Design review of a minibinder against a bacterial DRTGG domain-containing protein

The binder covers a mostly helical patch on a bacterial DRTGG domain-containing protein. Methionine, leucine, valine and cysteine give this surface a nonpolar character, broken by serines and a histidine, while a lysine, a glutamate and a loop aspartate offer charged partners.

Target sequence: MVLKDVLALLDGELLTPASPPEVVFPKVFASDLMSDVLTSAEPGSLLLTGLANSHVVCTCSVADLTGVVFVQGKRPAPDVVSEAQSKNLPLIATKMTMFEACSRIAGFIQGGGHAHR

Starting binder, 93 residues: SAARRAEKMNSLVKLLAGEARGEEDRQTIKEVILLAIEAGREGSEEARRRALRVIRNSNLADDTKGVARLLLPKVKRENAEFALAALRKHLGN

The binder meets the target with helices 1 and 4. On helix 1, R4 and K8 form salt bridges with target D64, S11 hydrogen bonds to target S61, and L12 rests on target V62. Binder K14 lies against target C58 and pairs with target E83, while L15 covers target M34 and H55. On helix 4, D63 contacts target L33 and hydrogen bonds to target S35, and V67 and L70 both sit against target S35 and L38.

Nothing here is measured: the structures and the effects on binding come from a structure prediction model and are best read as plausible estimates. Each step makes one swap in the parent, the best design so far, and a swap is carried forward only where stated.

L15T, on helix 1, is predicted to impair binding severely. The leucine lies against target M34 and H55, and with threonine the model cannot place the binder reliably. A shorter, partly polar side chain probably fails to cover this surface.

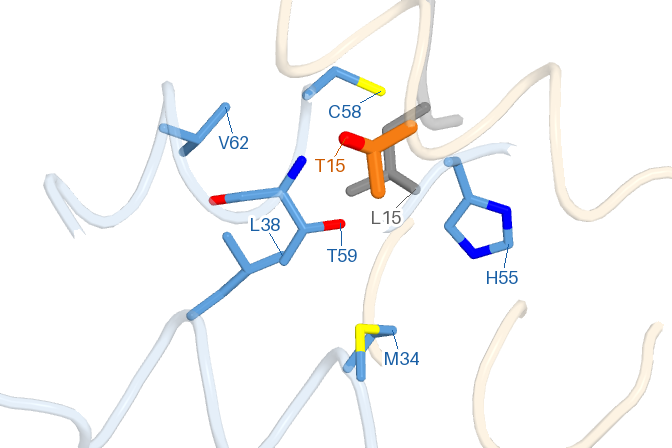
L15T near target M34, H55 and C58, with the old side chain in gray, the new one in orange and target residues in blue. Here and below, any dashes link polar atoms that lie close in one sampled model; the text follows the consensus of the predictions, so the two can differ.

S11W ranks worse than the parent. The small serine on helix 1 hydrogen bonds to target S61, whereas the tryptophan variant has no dependable binding geometry. The indole ring may be too bulky to fit against the target helix.

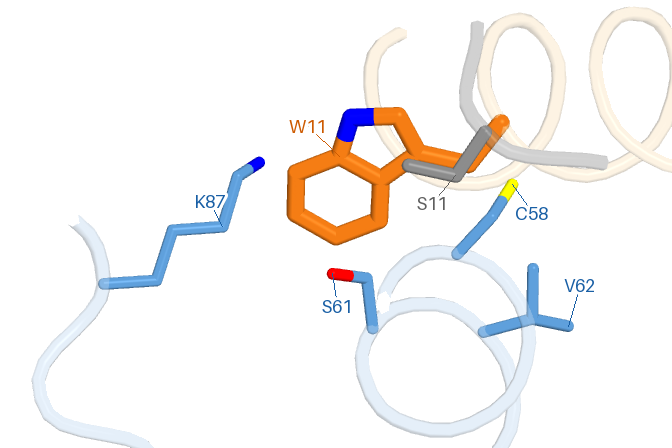
S11W with target C58, S61, V62 and K87.

On helix 4, V67I is predicted to be harmless, though it brings no gain. Isoleucine touches target S35 and L38 just as valine does. There seems to be room for an extra carbon when the branch next to the backbone is preserved.

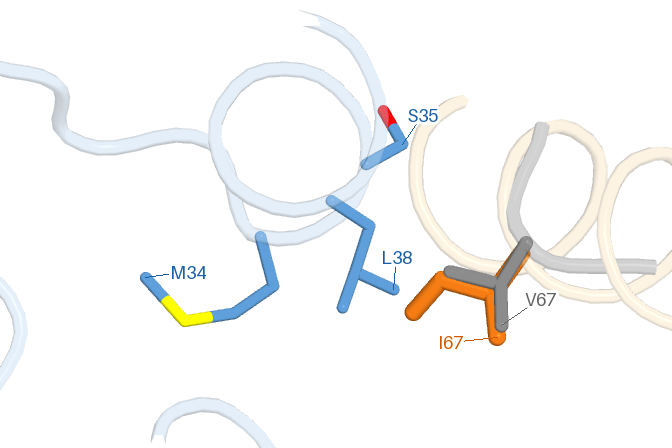
V67I beside target M34, S35 and L38.

The charge reversal E19R ranks far worse. The glutamate on helix 1 only grazes target M34 and H55, yet arginine leaves the binder's placement uncertain. Such light contacts do not explain so large a loss, although a long, positive side chain may be poorly accommodated here.

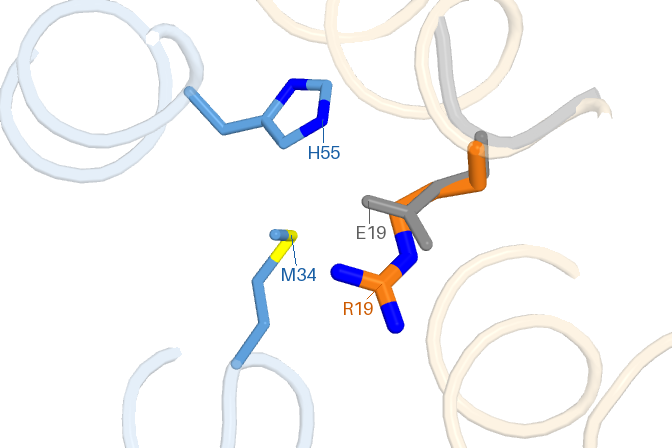
E19R with target M34 and H55.

D63N is predicted to be very harmful. The aspartate on helix 4 touches target L33 and hydrogen bonds to both the backbone and the side chain of target S35, and the asparagine variant yields no trustworthy complex. Since the two residues are nearly the same size, the result suggests a need for the charged carboxylate, whose oxygens both accept hydrogen bonds.

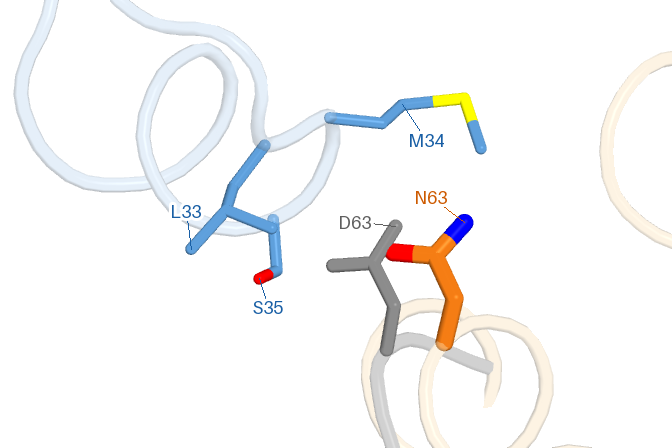
D63N beside target L33, M34 and S35.

At the same position, D63T also ranks far worse. The model again finds no convincing way to seat the binder. Threonine is neutral and has less reach, so its hydroxyl probably cannot reproduce the aspartate's bonds to target S35.

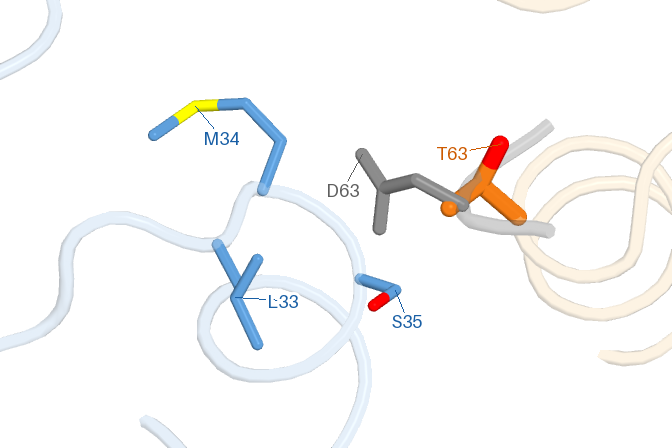
D63T with target L33, M34 and S35.

E7K leaves the ranking about where it was. Glutamate and lysine alike only brush target S61 and K87 from helix 1, which may be why reversing the charge matters so little.

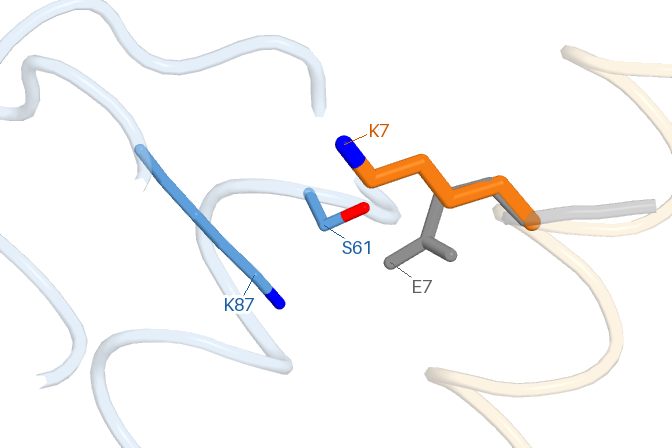
E7K near target S61 and K87.

L70V is predicted to improve binding, and the variant becomes the parent. Leucine on helix 4 contacts target S35 and L38, while valine keeps only the contact with L38. A smaller side chain may let the helix settle more comfortably. Consistent with that, binder D63 now also hydrogen bonds to the backbone of target M34, and binder V67 reaches that methionine.

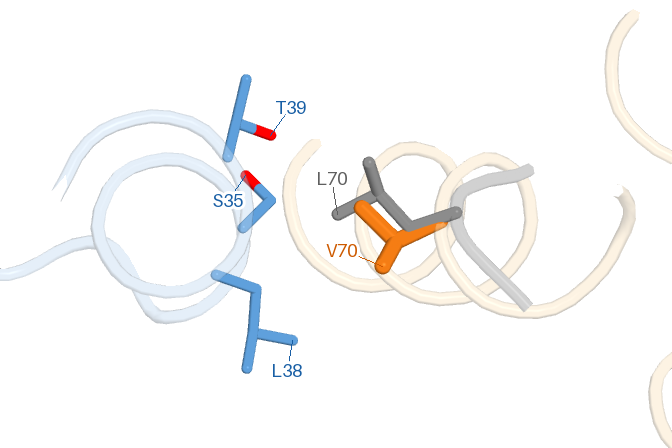
L70V with target S35, L38 and T39.

D63E ranks worse than this new parent. Glutamate preserves the charge, the hydrogen bonds to the backbone of target M34 and S35, and the bond to the S35 side chain. However, it gives up the contact with target L33, and binder V67 loses touch with target M34 and S35. The extra methylene plausibly holds helix 4 farther from the surface.

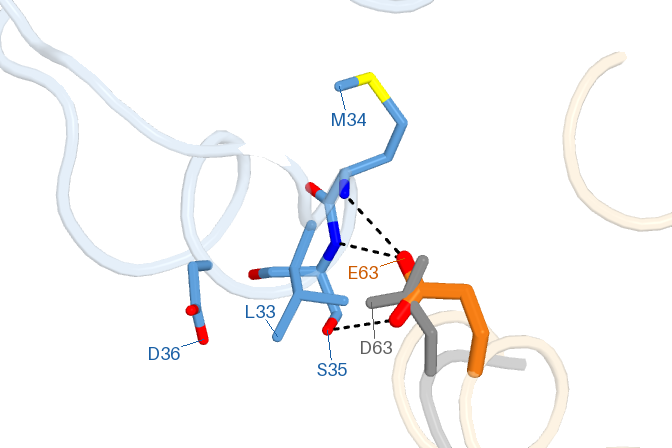
D63E beside target L33, M34, S35 and D36.

With D63M, binding is predicted to suffer badly. Methionine cannot replace the aspartate's hydrogen bonds to target M34 and S35, and no reliable bound arrangement emerges. Of the replacements tried here, only glutamate retains a defined complex, which suggests that the carboxylate matters most and its reach comes second.

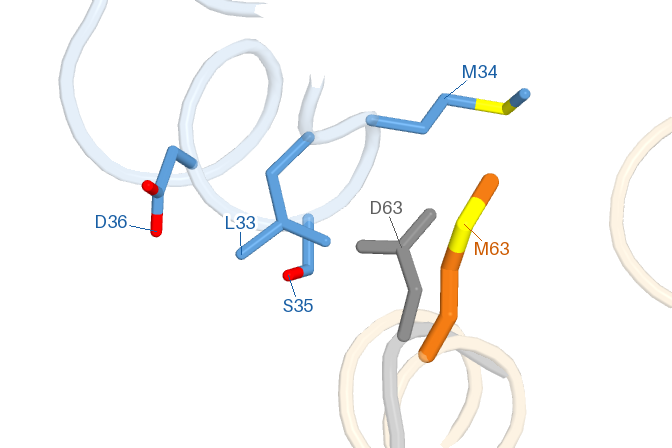
D63M with target L33, M34, S35 and D36.

E7D ranks about level with the parent. In this parent, binder E7 forms a salt bridge with target K87, and the shorter aspartate hydrogen bonds to target S61 instead. Either the exchange is even or neither contact contributes much.

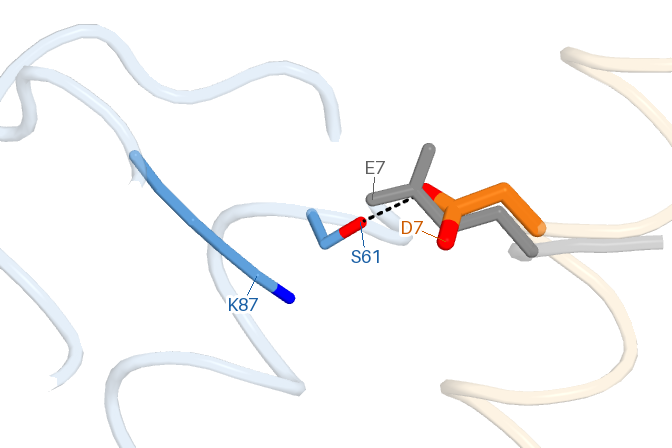
E7D near target S61 and K87.

G18Y, on helix 1, is predicted to be neutral. Glycine hydrogen bonds through its backbone to target H55, whereas tyrosine leans against that histidine. The position apparently has space for a ring but draws no net benefit from it.

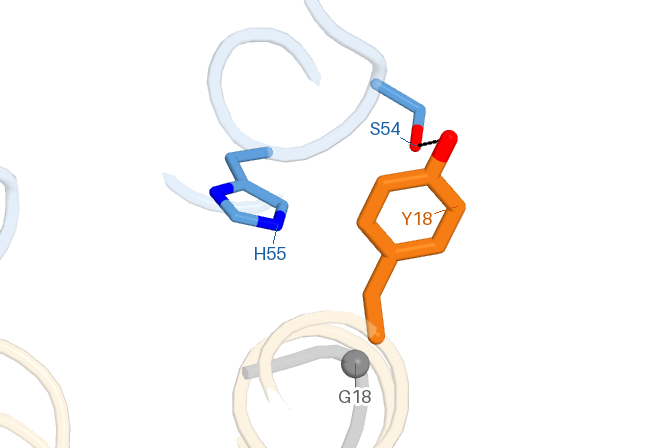
G18Y with target S54 and H55.

L15K ranks far worse. The parent's leucine rests on target H55, and with lysine the model loses confidence in where the binder sits. Lysine has ample length but ends in a charge, so together with the threonine result this points to a need for nonpolar bulk.

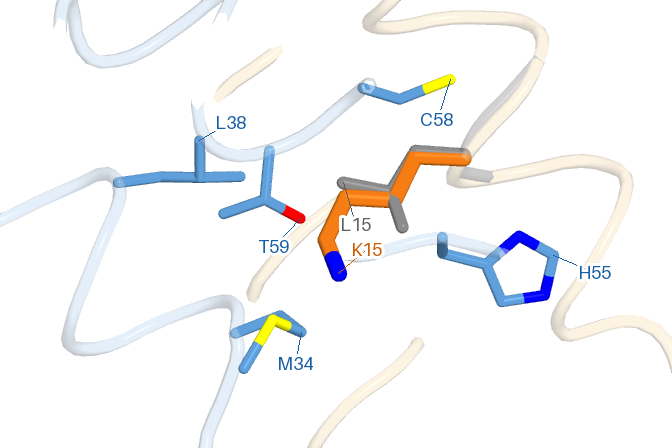
L15K, laid onto the earlier design's pose, with target M34, L38, H55, C58 and T59.

S11D is predicted to be helpful and joins L70V in the parent. Going into this step, the serine lies against target C58 without its initial hydrogen bond. Aspartate keeps that contact and both touches and hydrogen bonds to target S61, while binder R4 gains bonds to the backbone and side chain of the same serine. Unlike tryptophan, a compact hydrogen bond acceptor seems to fit here and may steady this part of helix 1.

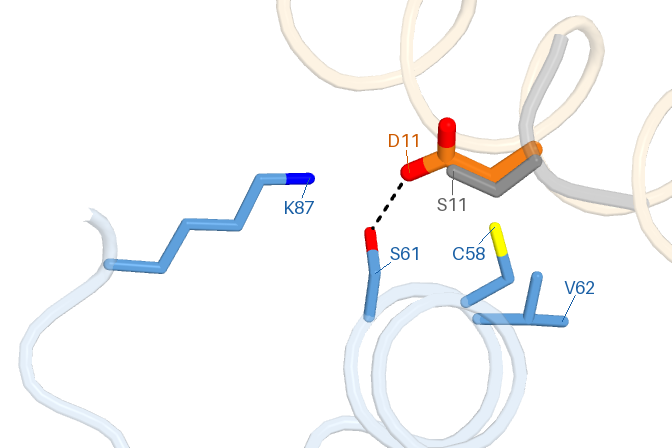
S11D beside target C58, S61, V62 and K87.

Back on helix 4, V67L ranks worse than the parent. Valine sits against target S35 and L38, and leucine keeps both contacts while also reaching target M34. Elsewhere, however, binder K14 loses its salt bridge with target E83, binder G18 its backbone hydrogen bond to target H55, and binder D63 its contact with target L33. Isoleucine is the same size and makes little difference in the starting design, so shape is the likelier cause: leucine branches farther from the backbone and may tilt the binder enough to disturb both helices.

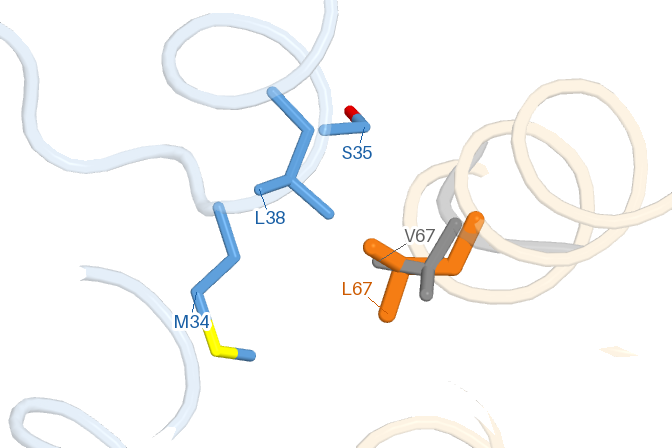
V67L beside target M34, S35 and L38.

R4Q is predicted to impair binding. Near the start of helix 1, the arginine forms a salt bridge with target D64 as well as its hydrogen bonds to target S61. Glutamine makes no lasting contact with the target, presumably because it lacks both the reach and the positive charge.

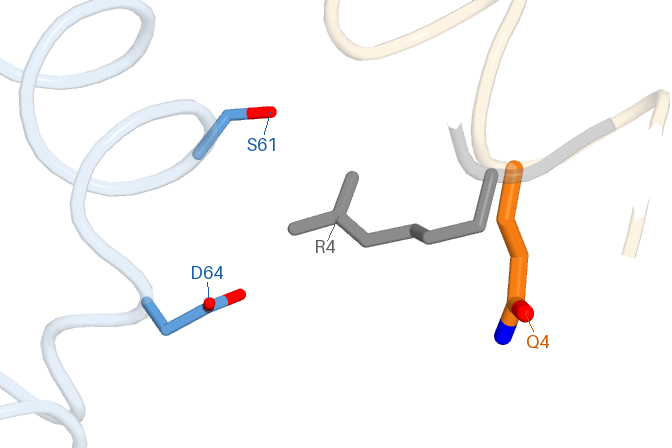
R4Q with target S61 and D64.

E19M ranks far better and is carried forward. Where glutamate only skims target H55, methionine settles against it, and the gain comes despite binder R4 losing its bond to the side chain of target S61. A flexible, uncharged side chain probably suits the face of the histidine ring better than either glutamate or arginine.

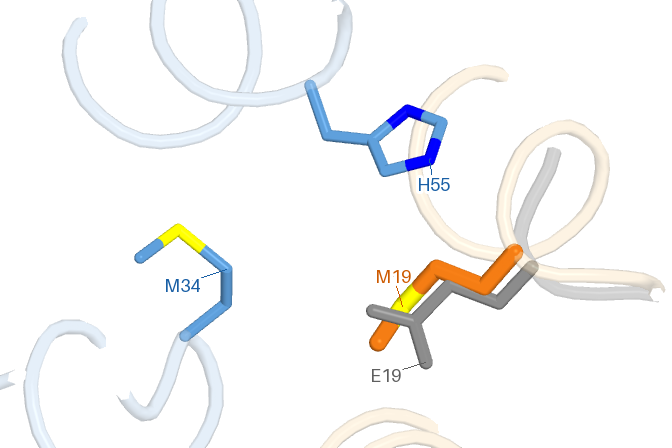
E19M near target M34 and H55.

F82D, on helix 5, makes no appreciable difference to the ranking. Neither side chain maintains contact with the target. The result says little about whether the binder's own fold would tolerate a charge in place of the aromatic ring.

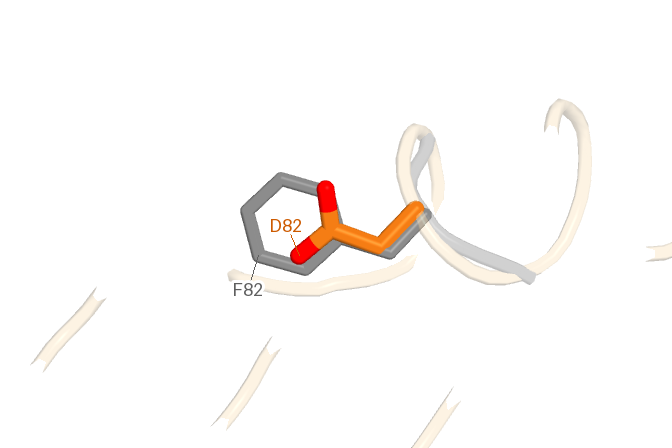
F82D, with no target residue close enough to be drawn.

G66K is predicted to be harmful. Glycine on helix 4 scarcely meets target S35, and lysine presses against it. Binder E7 gains a salt bridge with target K87, but binder D63 loses its contact with target L33, as does binder V67 with target M34. The added bulk may displace helix 4, so that the new contacts cost more than they bring.

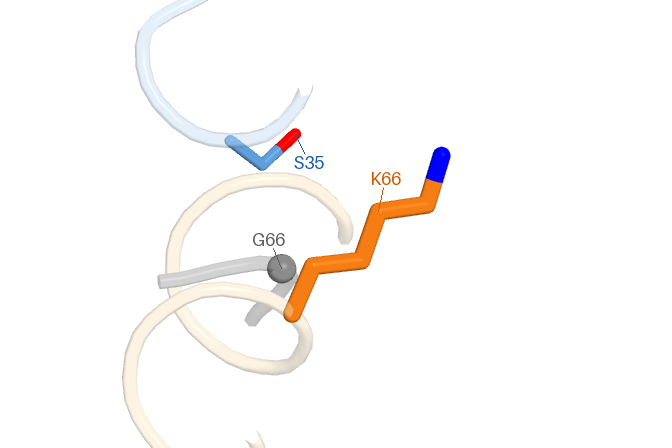
G66K beside target S35.

The best design carries S11D, E19M and L70V. It ranks far better than the start, and its interface is predicted with confidence. In this complex, binder D11 also forms a salt bridge with target K87, and binder L15 lies against target H55 and T59.

Final sequence: SAARRAEKMNDLVKLLAGMARGEEDRQTIKEVILLAIEAGREGSEEARRRALRVIRNSNLADDTKGVARVLLPKVKRENAEFALAALRKHLGN

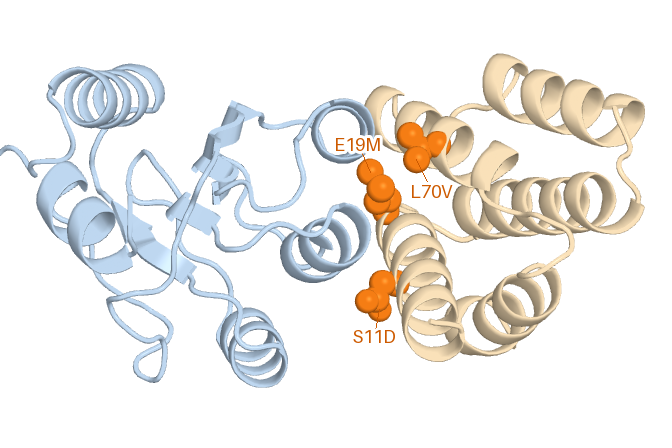
The whole final complex, with the target in pale blue, the binder in pale orange and the side chains that differ from the start as orange spheres.

The predictions favor a binder that combines well-placed charges with closely fitted nonpolar side chains. On helix 1, they favor arginine at position 4 to reach target S61 and D64, and aspartate at 11 to engage target S61 and K87. Farther along, leucine at 15 and methionine at 19 provide nonpolar cover for target H55. Binder K8, L12 and K14 contact the target in both the starting and final designs, but no swap tests their importance. On helix 4, the preference is for aspartate at 63, bonded to the backbone of target M34 and S35, with valine or isoleucine at 67 and valine at 70 against target L38.

The predictions argue against polar residues at binder position 15, charges at 19, a large ring at 11, a shorter neutral residue at 4 and loss of the carboxylate at 63. They also disfavor extra reach where helix 4 faces target S35, as with glutamate at 63, lysine at 66 or leucine at 67 or 70. Binder positions 7, 18 and 82 tolerate the swaps tried, with no predicted gain.